# Designing a helical minibinder for a MarR family regulator

An arginine projects from a helix otherwise rich in alanine, threonine and leucine, offering a long, charged side chain amid a largely uncharged surface. It marks the site examined here, on a MarR family winged helix-turn-helix transcriptional regulator from Actinomycetes. The binder is a 94-residue minibinder that meets the target with its second and third helices. Every structure and every verdict on binding below is computed, and none is measured.

Target sequence: MAQATKLPFGTALALAQRTLTAPLAAVLSTENLDMREWFTLNALGLRGSIRMEVITDLLATNGLDASAARNLVAGMENSGLIETRDSVVSLTQAGATRYTSLRERINQVTTRIFDQFDAERVETARSLLQEIADINPEDLTRRSVLAS

Starting binder sequence: SRTEEIVEDARREFEDMLEDLLDEYDIEDEDAREKARRIADSMYVNFLGAVVLAAFDDPDDNIETVEELAEGYLDDGRDAVRDYLDYWLRQRNQ

A model of the two together, with the target as the first chain:
């Protein structure tokens, strides 16, 4: 094993993202899902019913324009995974069962990865990344640099 | 820029590899082909996100990292598409 080079934070994050993305993609491919379908199921599984515009905003962050996002949602509805009532999206019973099964499989994969490390370190990293993710991007604009 | 060239070359190589896999598996079902293409597109978007993160540190001096990310995108993407096509064939043969 080559001696570790201290990478800048952004580079380390990029390489870690790639490492973590690969096994997720593998699980989803064997379940007839792409990542964006999983992101939609996961959002609904964690948050319950969500307005359609929130889902299309999530999918826009993941590179789908409004038309493509609506097509993805329609496909998931046609597959019986989700349902829409009055612009609110929720998991069907079949969708909830599918989400629980997928969550369990994905947890097995992430456990296998993260068990290689000290649990306190993993939790510290998770908490920091969540804090970064919770920052309003507008609070980080380059305008704050100019104001000083 | 050199980064843009690497990204464009990797995308093109991936698209060629994807079509080769679809031909190799003899997939004519349009729904299966569309799902494979959506899997590929998801891998590309993740790759682009990683390139942006790498550029955050040094936009002009991250070529080795971008090349590593591109190589990973091709390898991981190939595996993800192949896993799906293997899955699809198993479902049809039952």
């Amino acid at each position: 094993m080559a001696q570790a080079t201290k990478l800048p934070f952004g580079t380390a994050l990029a390489l870690a993202q790639r490492t973590l993305t690969a096994p997720l993609a593998a699980v989803l491919s064997t379940e007839n899902l792409d990542m964006r379908e999983w992101f939609t199921l996961n959002a609904l599984g964690l948050r319950g019913s969500i307005r359609m515009e929130v889902i299309t905003d999530l999918l826009a962050t993941n590179g789908l324009d409004a038309s493509a996002a609506r097509n993805l949602v329609a496909g998931m509805e046609n597959s019986g995974l989700i349902e829409t009532r009055d612009s609110v999206v929720s998991l069907t019973q079949a969708g909830a069962t599918r989400y629980t099964s997928l969550r369990e499989r994905i947890n097995q994969v992430t456990t296998r990865i993260f068990d290689q490390f000290d649990a306190e370190r993993v939790e510290t990293a998770r908490s920091l990344l969540q804090e970064i993710a919770d920052i309003n991007p507008e609070d980080l604009t380059r305008r704050s640099v100019l104001a000083s | 820029s050199r980064t843009e060239e690497i990204v464009e070359d990797a995308r093109r190589e991936f698209e060629d590899m994807l079509e080769d896999l679809l031909d190799e598996y003899d997939i004519e079902d349009e729904d299966a082909r569309e799902k494979a293409r959506r899997i590929a597109d998801s891998m590309y978007v993740n790759f682009l996100g990683a390139v942006v993160l790498a550029a955050f540190d040094d936009p002009d001096d991250n070529i080795e990292t971008v090349e590593e990310l591109a190589e990973g995108y091709l390898d991981d993407g190939r595996d993800a598409v192949r896993d799906y096509l293997d899955y699809w064939l198993r479902q049809r043969n039952q």

Mutations are always in the binder. Each mutant is made from, and compared with, the best design so far, called the baseline.

## Along the paired binder helices

What does A50L do? Binder A50, in helix 2, rests against target A14.

Result: The mutant is a poorer predicted binder, and the starting design remains the baseline. The model cannot place it reliably on the target, so its contacts are unknown. Facing alanines let helices approach closely, and leucine probably needs more room than this spot offers.

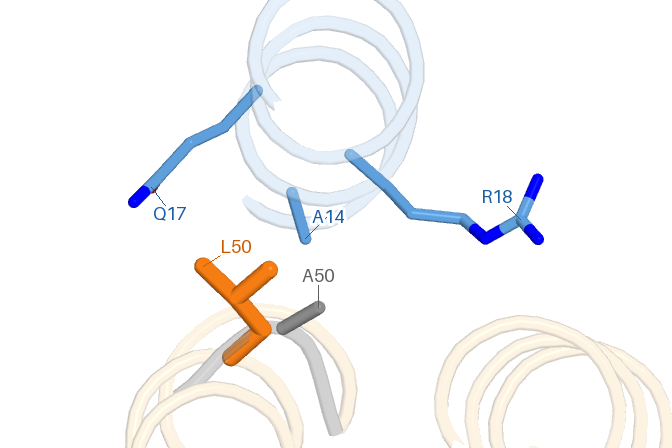
A50L is shown near target A14, Q17 and R18, with the old side chain gray, the new one orange and target residues blue, as in all the close-ups. These views use one predicted model apiece and draw its polar contacts as dashes; the text goes by what most predictions agree on, which may be fewer bonds.

How do L53W and Y87R fare together? Binder L53, in helix 2, lies against target L13 and A14, while binder Y87, in helix 3, leans on target T30 and N32.

Result: The pair is predicted to impair binding and is dropped. No dependable binding mode emerges. Tryptophan may crowd the leucine's space, and arginine replaces an aromatic ring with a flexible, charged chain, but their effects cannot be separated.

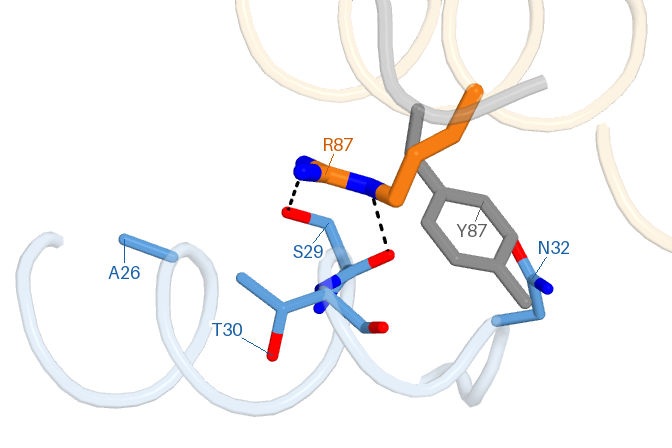
Y87R is shown with target A26, S29, T30 and N32.

What follows from S42N? Binder S42, in helix 2, touches target M35.

Result: This mutant underperforms in silico, leaving the baseline unchanged. Its position on the target is uncertain. Asparagine is larger than serine, and its polar amide may fit badly against a nonpolar methionine.

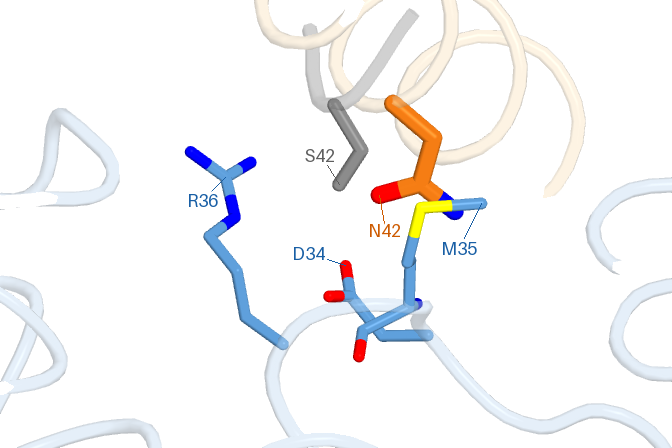
S42N is shown beside target D34, M35 and R36.

What is the effect of G72R? Binder G72, in helix 3, only grazes target R18.

Result: The mutation is predicted to destabilize the complex and is not kept. The model settles on no trustworthy arrangement. Glycine presumably leaves room for target R18, whereas a second arginine would bring both bulk and a repelling positive charge.

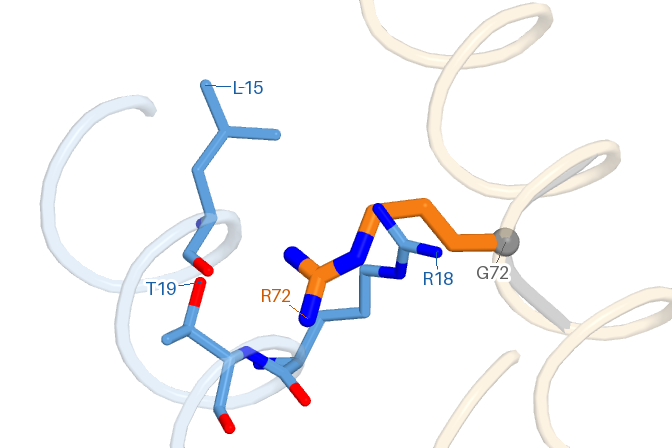
G72R, overlaid on the earlier design's pose, is shown with target L15, R18 and T19.

## The start of the target helix

How does D57Q affect the complex? Binder D57, in helix 2, touches target P8 and hydrogen bonds to the backbone of target G10 and T11, as well as to the T11 side chain.

Result: The mutant is a poorer predicted binder, so D57 stays. Its new contacts cannot be read with confidence. The first turn of a helix exposes backbone NH groups and attracts negative charge, which makes aspartate a natural cap. Glutamine, neutral and longer, probably caps it less well.

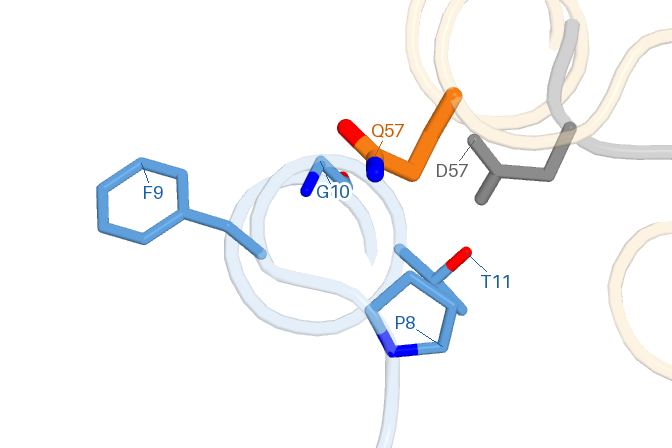
D57Q is shown with target P8, F9, G10 and T11.

What happens with L53M and Y87L? Binder L53 contacts target L13 and A14, and binder Y87 contacts target T30 and N32 at the opposite end of the site.

Result: The combination underperforms in silico and is set aside, with no reliable placement on the target. Both replacements are hydrophobic, which suggests that greasiness alone is not enough at one or both positions. Methionine lacks leucine's branched shape, and leucine lacks tyrosine's ring and hydroxyl.

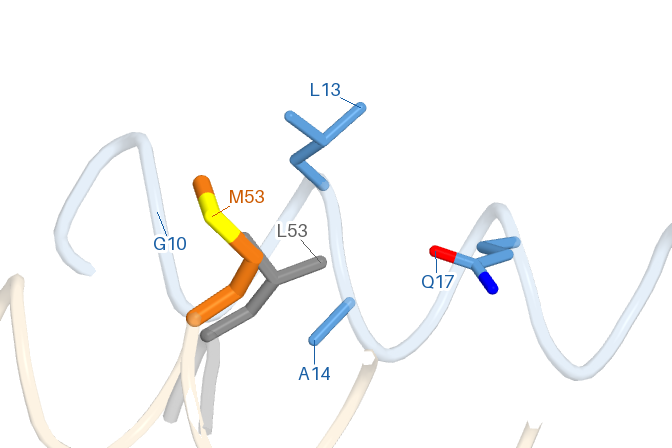
L53M is shown near target G10, L13, A14 and Q17.

What about L53K with A54L? Binder L53 covers target L13 and A14, and its helix 2 neighbor A54 just brushes target G10, T11 and A14.

Result: Together they are predicted to impair binding, and the baseline stands. The modelled complex is too uncertain to interpret. Lysine would bring a charge to a nonpolar patch, and leucine at 54 could hold closely spaced helices apart. Either might account for the loss.

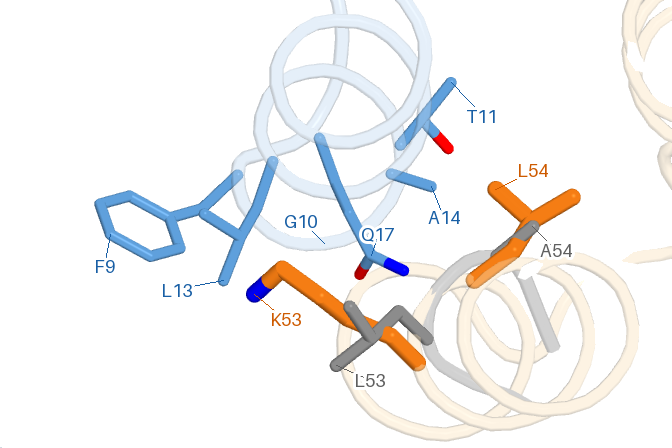
L53K and A54L, overlaid on the earlier design's pose, are shown with target F9, G10, T11, L13, A14 and Q17.

## Around the target loop from N32 to D34

How does the binder respond to R38Q and Y84A? Binder R38, in helix 2, lies against target D34 and forms salt bridges with target D34 and E37. Binder Y84, in helix 3, touches target N32.

Result: This mutant is a poorer predicted binder and goes no further. It finds no convincing position on the target. Glutamine cannot form salt bridges with the acidic patch, and alanine removes most of the side chain at 84, so the loss cannot be assigned to either alone.

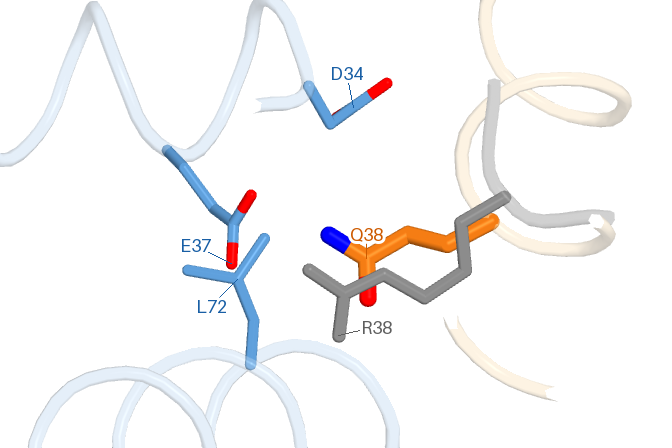
R38Q is shown with target D34, E37 and L72.

What does Y87D do on its own? The binder's tyrosine ring rests on target T30 and N32.

Result: Y87D is predicted to destabilize the complex, so the starting design is still the baseline. The docking is again uncertain. Short, charged aspartate probably cannot cover the surface that the ring does. That reading fits the arginine and leucine mutants too, although each carried another mutation.

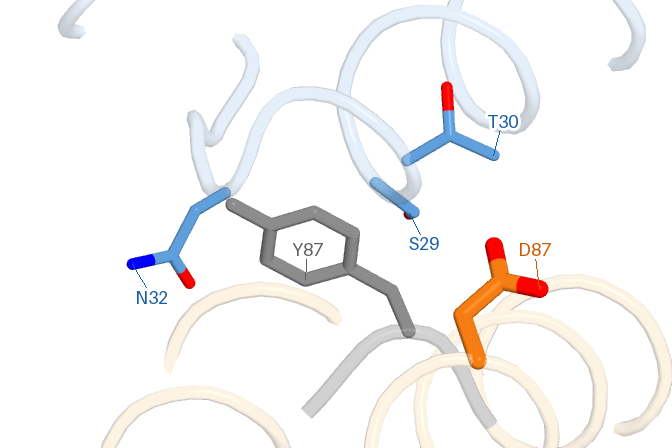
Y87D is shown with target S29, T30 and N32.

What comes of N46Q with D83K? Binder N46, in helix 2, hydrogen bonds through its backbone to target Q17. Binder D83, in helix 3, makes only glancing contact with target A26 and S29.

Result: The double mutant outperforms in silico and becomes the baseline. Binder Q46 keeps the backbone bond, adds a side-chain hydrogen bond to target Q17 and reaches target M35. Binder K83 lies along target A26 and T30, and binder A80 now meets target A25. Both new side chains are longer and plausibly bridge gaps, but neither can be credited separately.

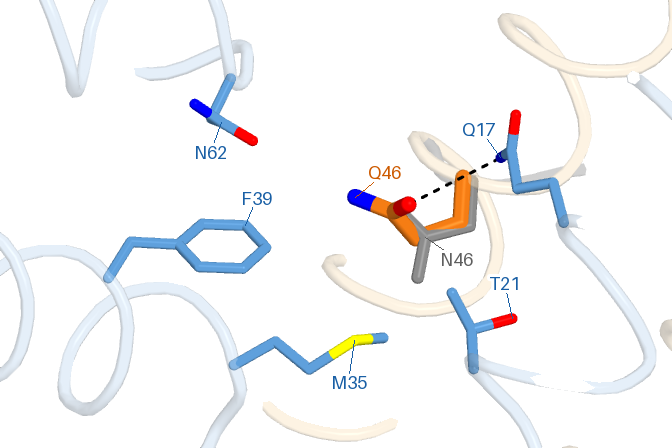
N46Q is shown among target Q17, T21, M35, F39 and N62.

What is the effect of Y84M? In the current baseline, binder Y84 only skims target S29 and N32.

Result: The mutant is a far better predicted binder and takes over as the baseline. M84 settles against target S29, and contacts shift well beyond it. Binder M43 meets target T21, the backbone of binder G72 hydrogen bonds to target R18, and binder Y73 hydrogen bonds to target Q17. Binder V45 loosens its contact with target N62. A slender, flexible methionine may let the helices seat better than the ring did, while still supplying contact that the earlier alanine could not.

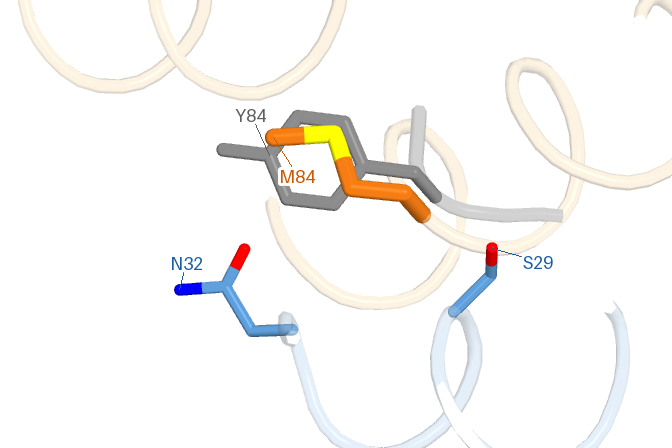
Y84M is shown beside target S29 and N32.

## The rim and its surroundings

How does V45F fare? Binder V45, in helix 2, now lies just within reach of target R36 and N62.

Result: V45F is predicted to improve binding and joins the baseline. The phenylalanine spreads across target T61, N62 and G63, where a helix gives way to a loop. Its ring probably covers surface that valine is too short to reach, helped by the absence of a side chain on target G63.

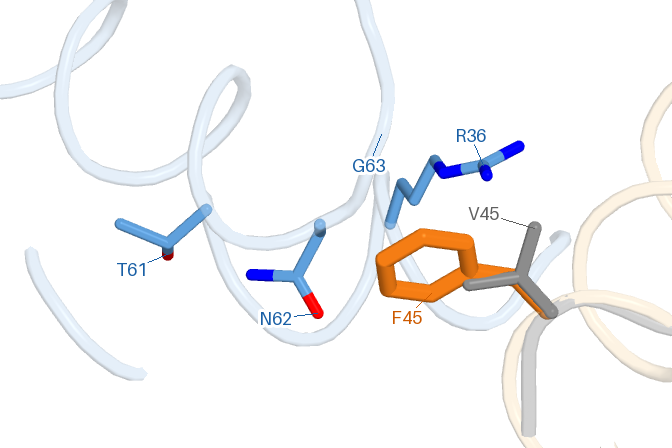
V45F is shown with target R36, T61, N62 and G63.

What does R82K change? Binder R82, in helix 3, has no persistent contact with the target.

Result: Predicted binding is essentially unchanged, and the mutation is not adopted. Lysine makes no lasting contact either. Exchanging one positive side chain for another away from the interface probably alters little that the target encounters.

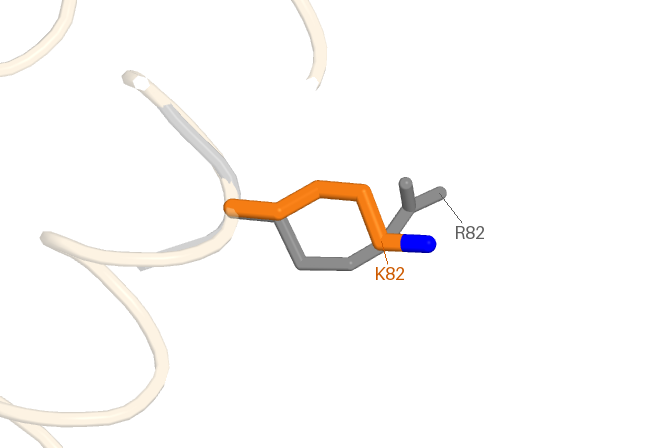
R82K is shown with no target residue close enough to be drawn.

What happens with D41S? Binder D41, in helix 2, forms a salt bridge with target R36.

Result: The mutant performs about equally in silico, and the baseline keeps D41. Serine hydrogen bonds to target R36 instead. Binder R38 regains a salt bridge with target E37 that had lapsed since the starting design, and binder M84 touches target N32. These contacts may offset the lost charge pair, or that pair may contribute little.

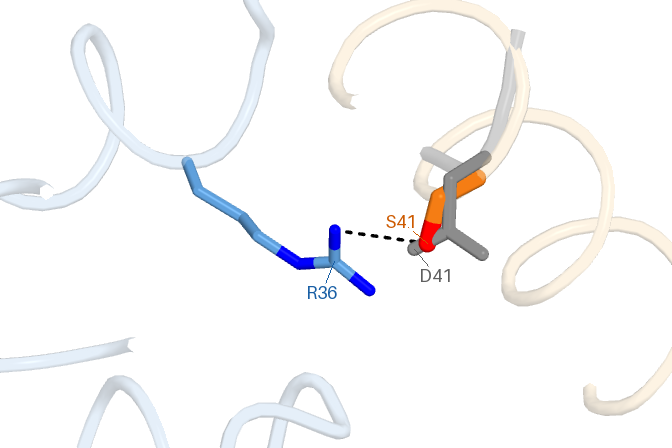
D41S is shown with target R36.

How does W88Y compare? Binder W88, in helix 3, makes no steady contact with the target.

Result: The mutant is neither a better nor a poorer predicted binder to any clear degree, and W88 is retained. Tyrosine also stays off the target, which likely explains why this aromatic exchange matters so little.

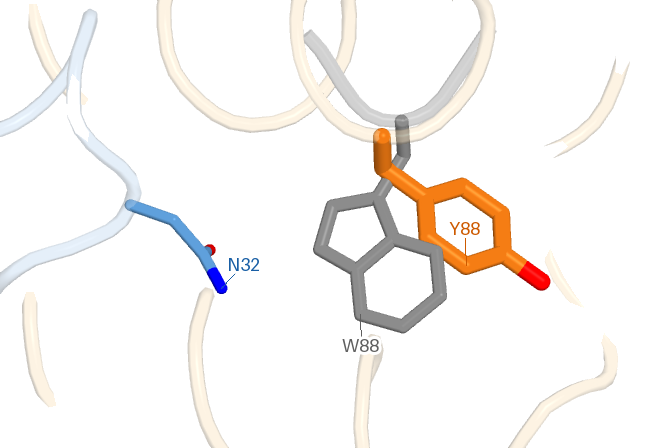
W88Y is shown near target N32.

What follows from T65V? Binder T65, in helix 3, sits against target T11 and L15.

Result: The predicted stability of the complex hardly moves, and the baseline is unchanged. Valine keeps the contact with target T11 but loses that with target L15. It has nearly the shape of threonine, so the tie suggests that the hydroxyl is not essential here.

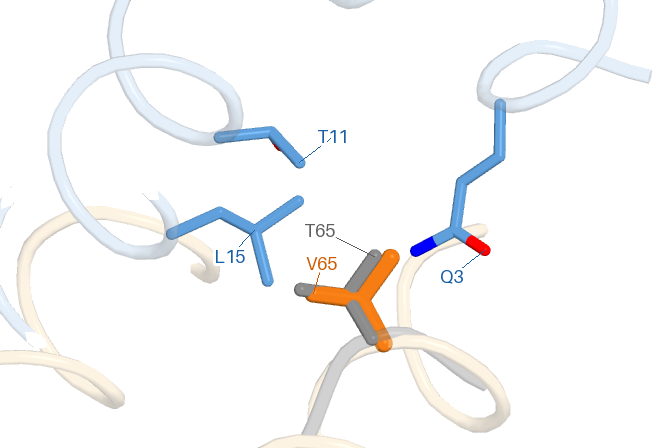
T65V is shown with target Q3, T11 and L15.

## The whole interface

The best design carries V45F, N46Q, D83K and Y84M. It is a far better predicted binder than the starting design, and its interface is modelled with confidence.

Final binder sequence: SRTEEIVEDARREFEDMLEDLLDEYDIEDEDAREKARRIADSMYFQFLGAVVLAAFDDPDDNIETVEELAEGYLDDGRDAVRKMLDYWLRQRNQ

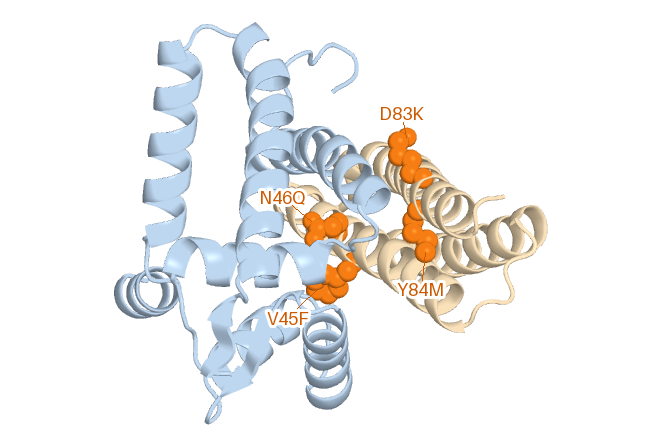
The final complex is shown with the target pale blue, the binder pale orange and the side chains that differ from the start as orange spheres.

At the start of the target helix, the predictions favor a close fit: a capping aspartate at binder 57, alanine at 50 against target A14, and leucine at 53 against target L13 and A14, although 53 is never varied alone. In the middle, binder G72 leaves room for target R18, binder D76 pairs with its charge, and binder Y73 and Q46 hydrogen bond to target Q17. Binder K35 and R38 face the acidic patch of target D34 and E37.

Toward the edges, the predictions favor side chains that lie along the target surface: methionine at binder 84 on target S29, phenylalanine at 45 over target T61 to G63, and tyrosine at 87 by target N32. Lysine at 83 is favored in combination with glutamine at 46. Binder positions 41, 65, 82 and 88 tolerate the substitutions tried, without clear gain. The changes to avoid, by these predictions, are added bulk at binder 42 and 50, a large positive residue at 72, loss of the aspartate cap at 57, and a short acidic residue in place of the ring at 87.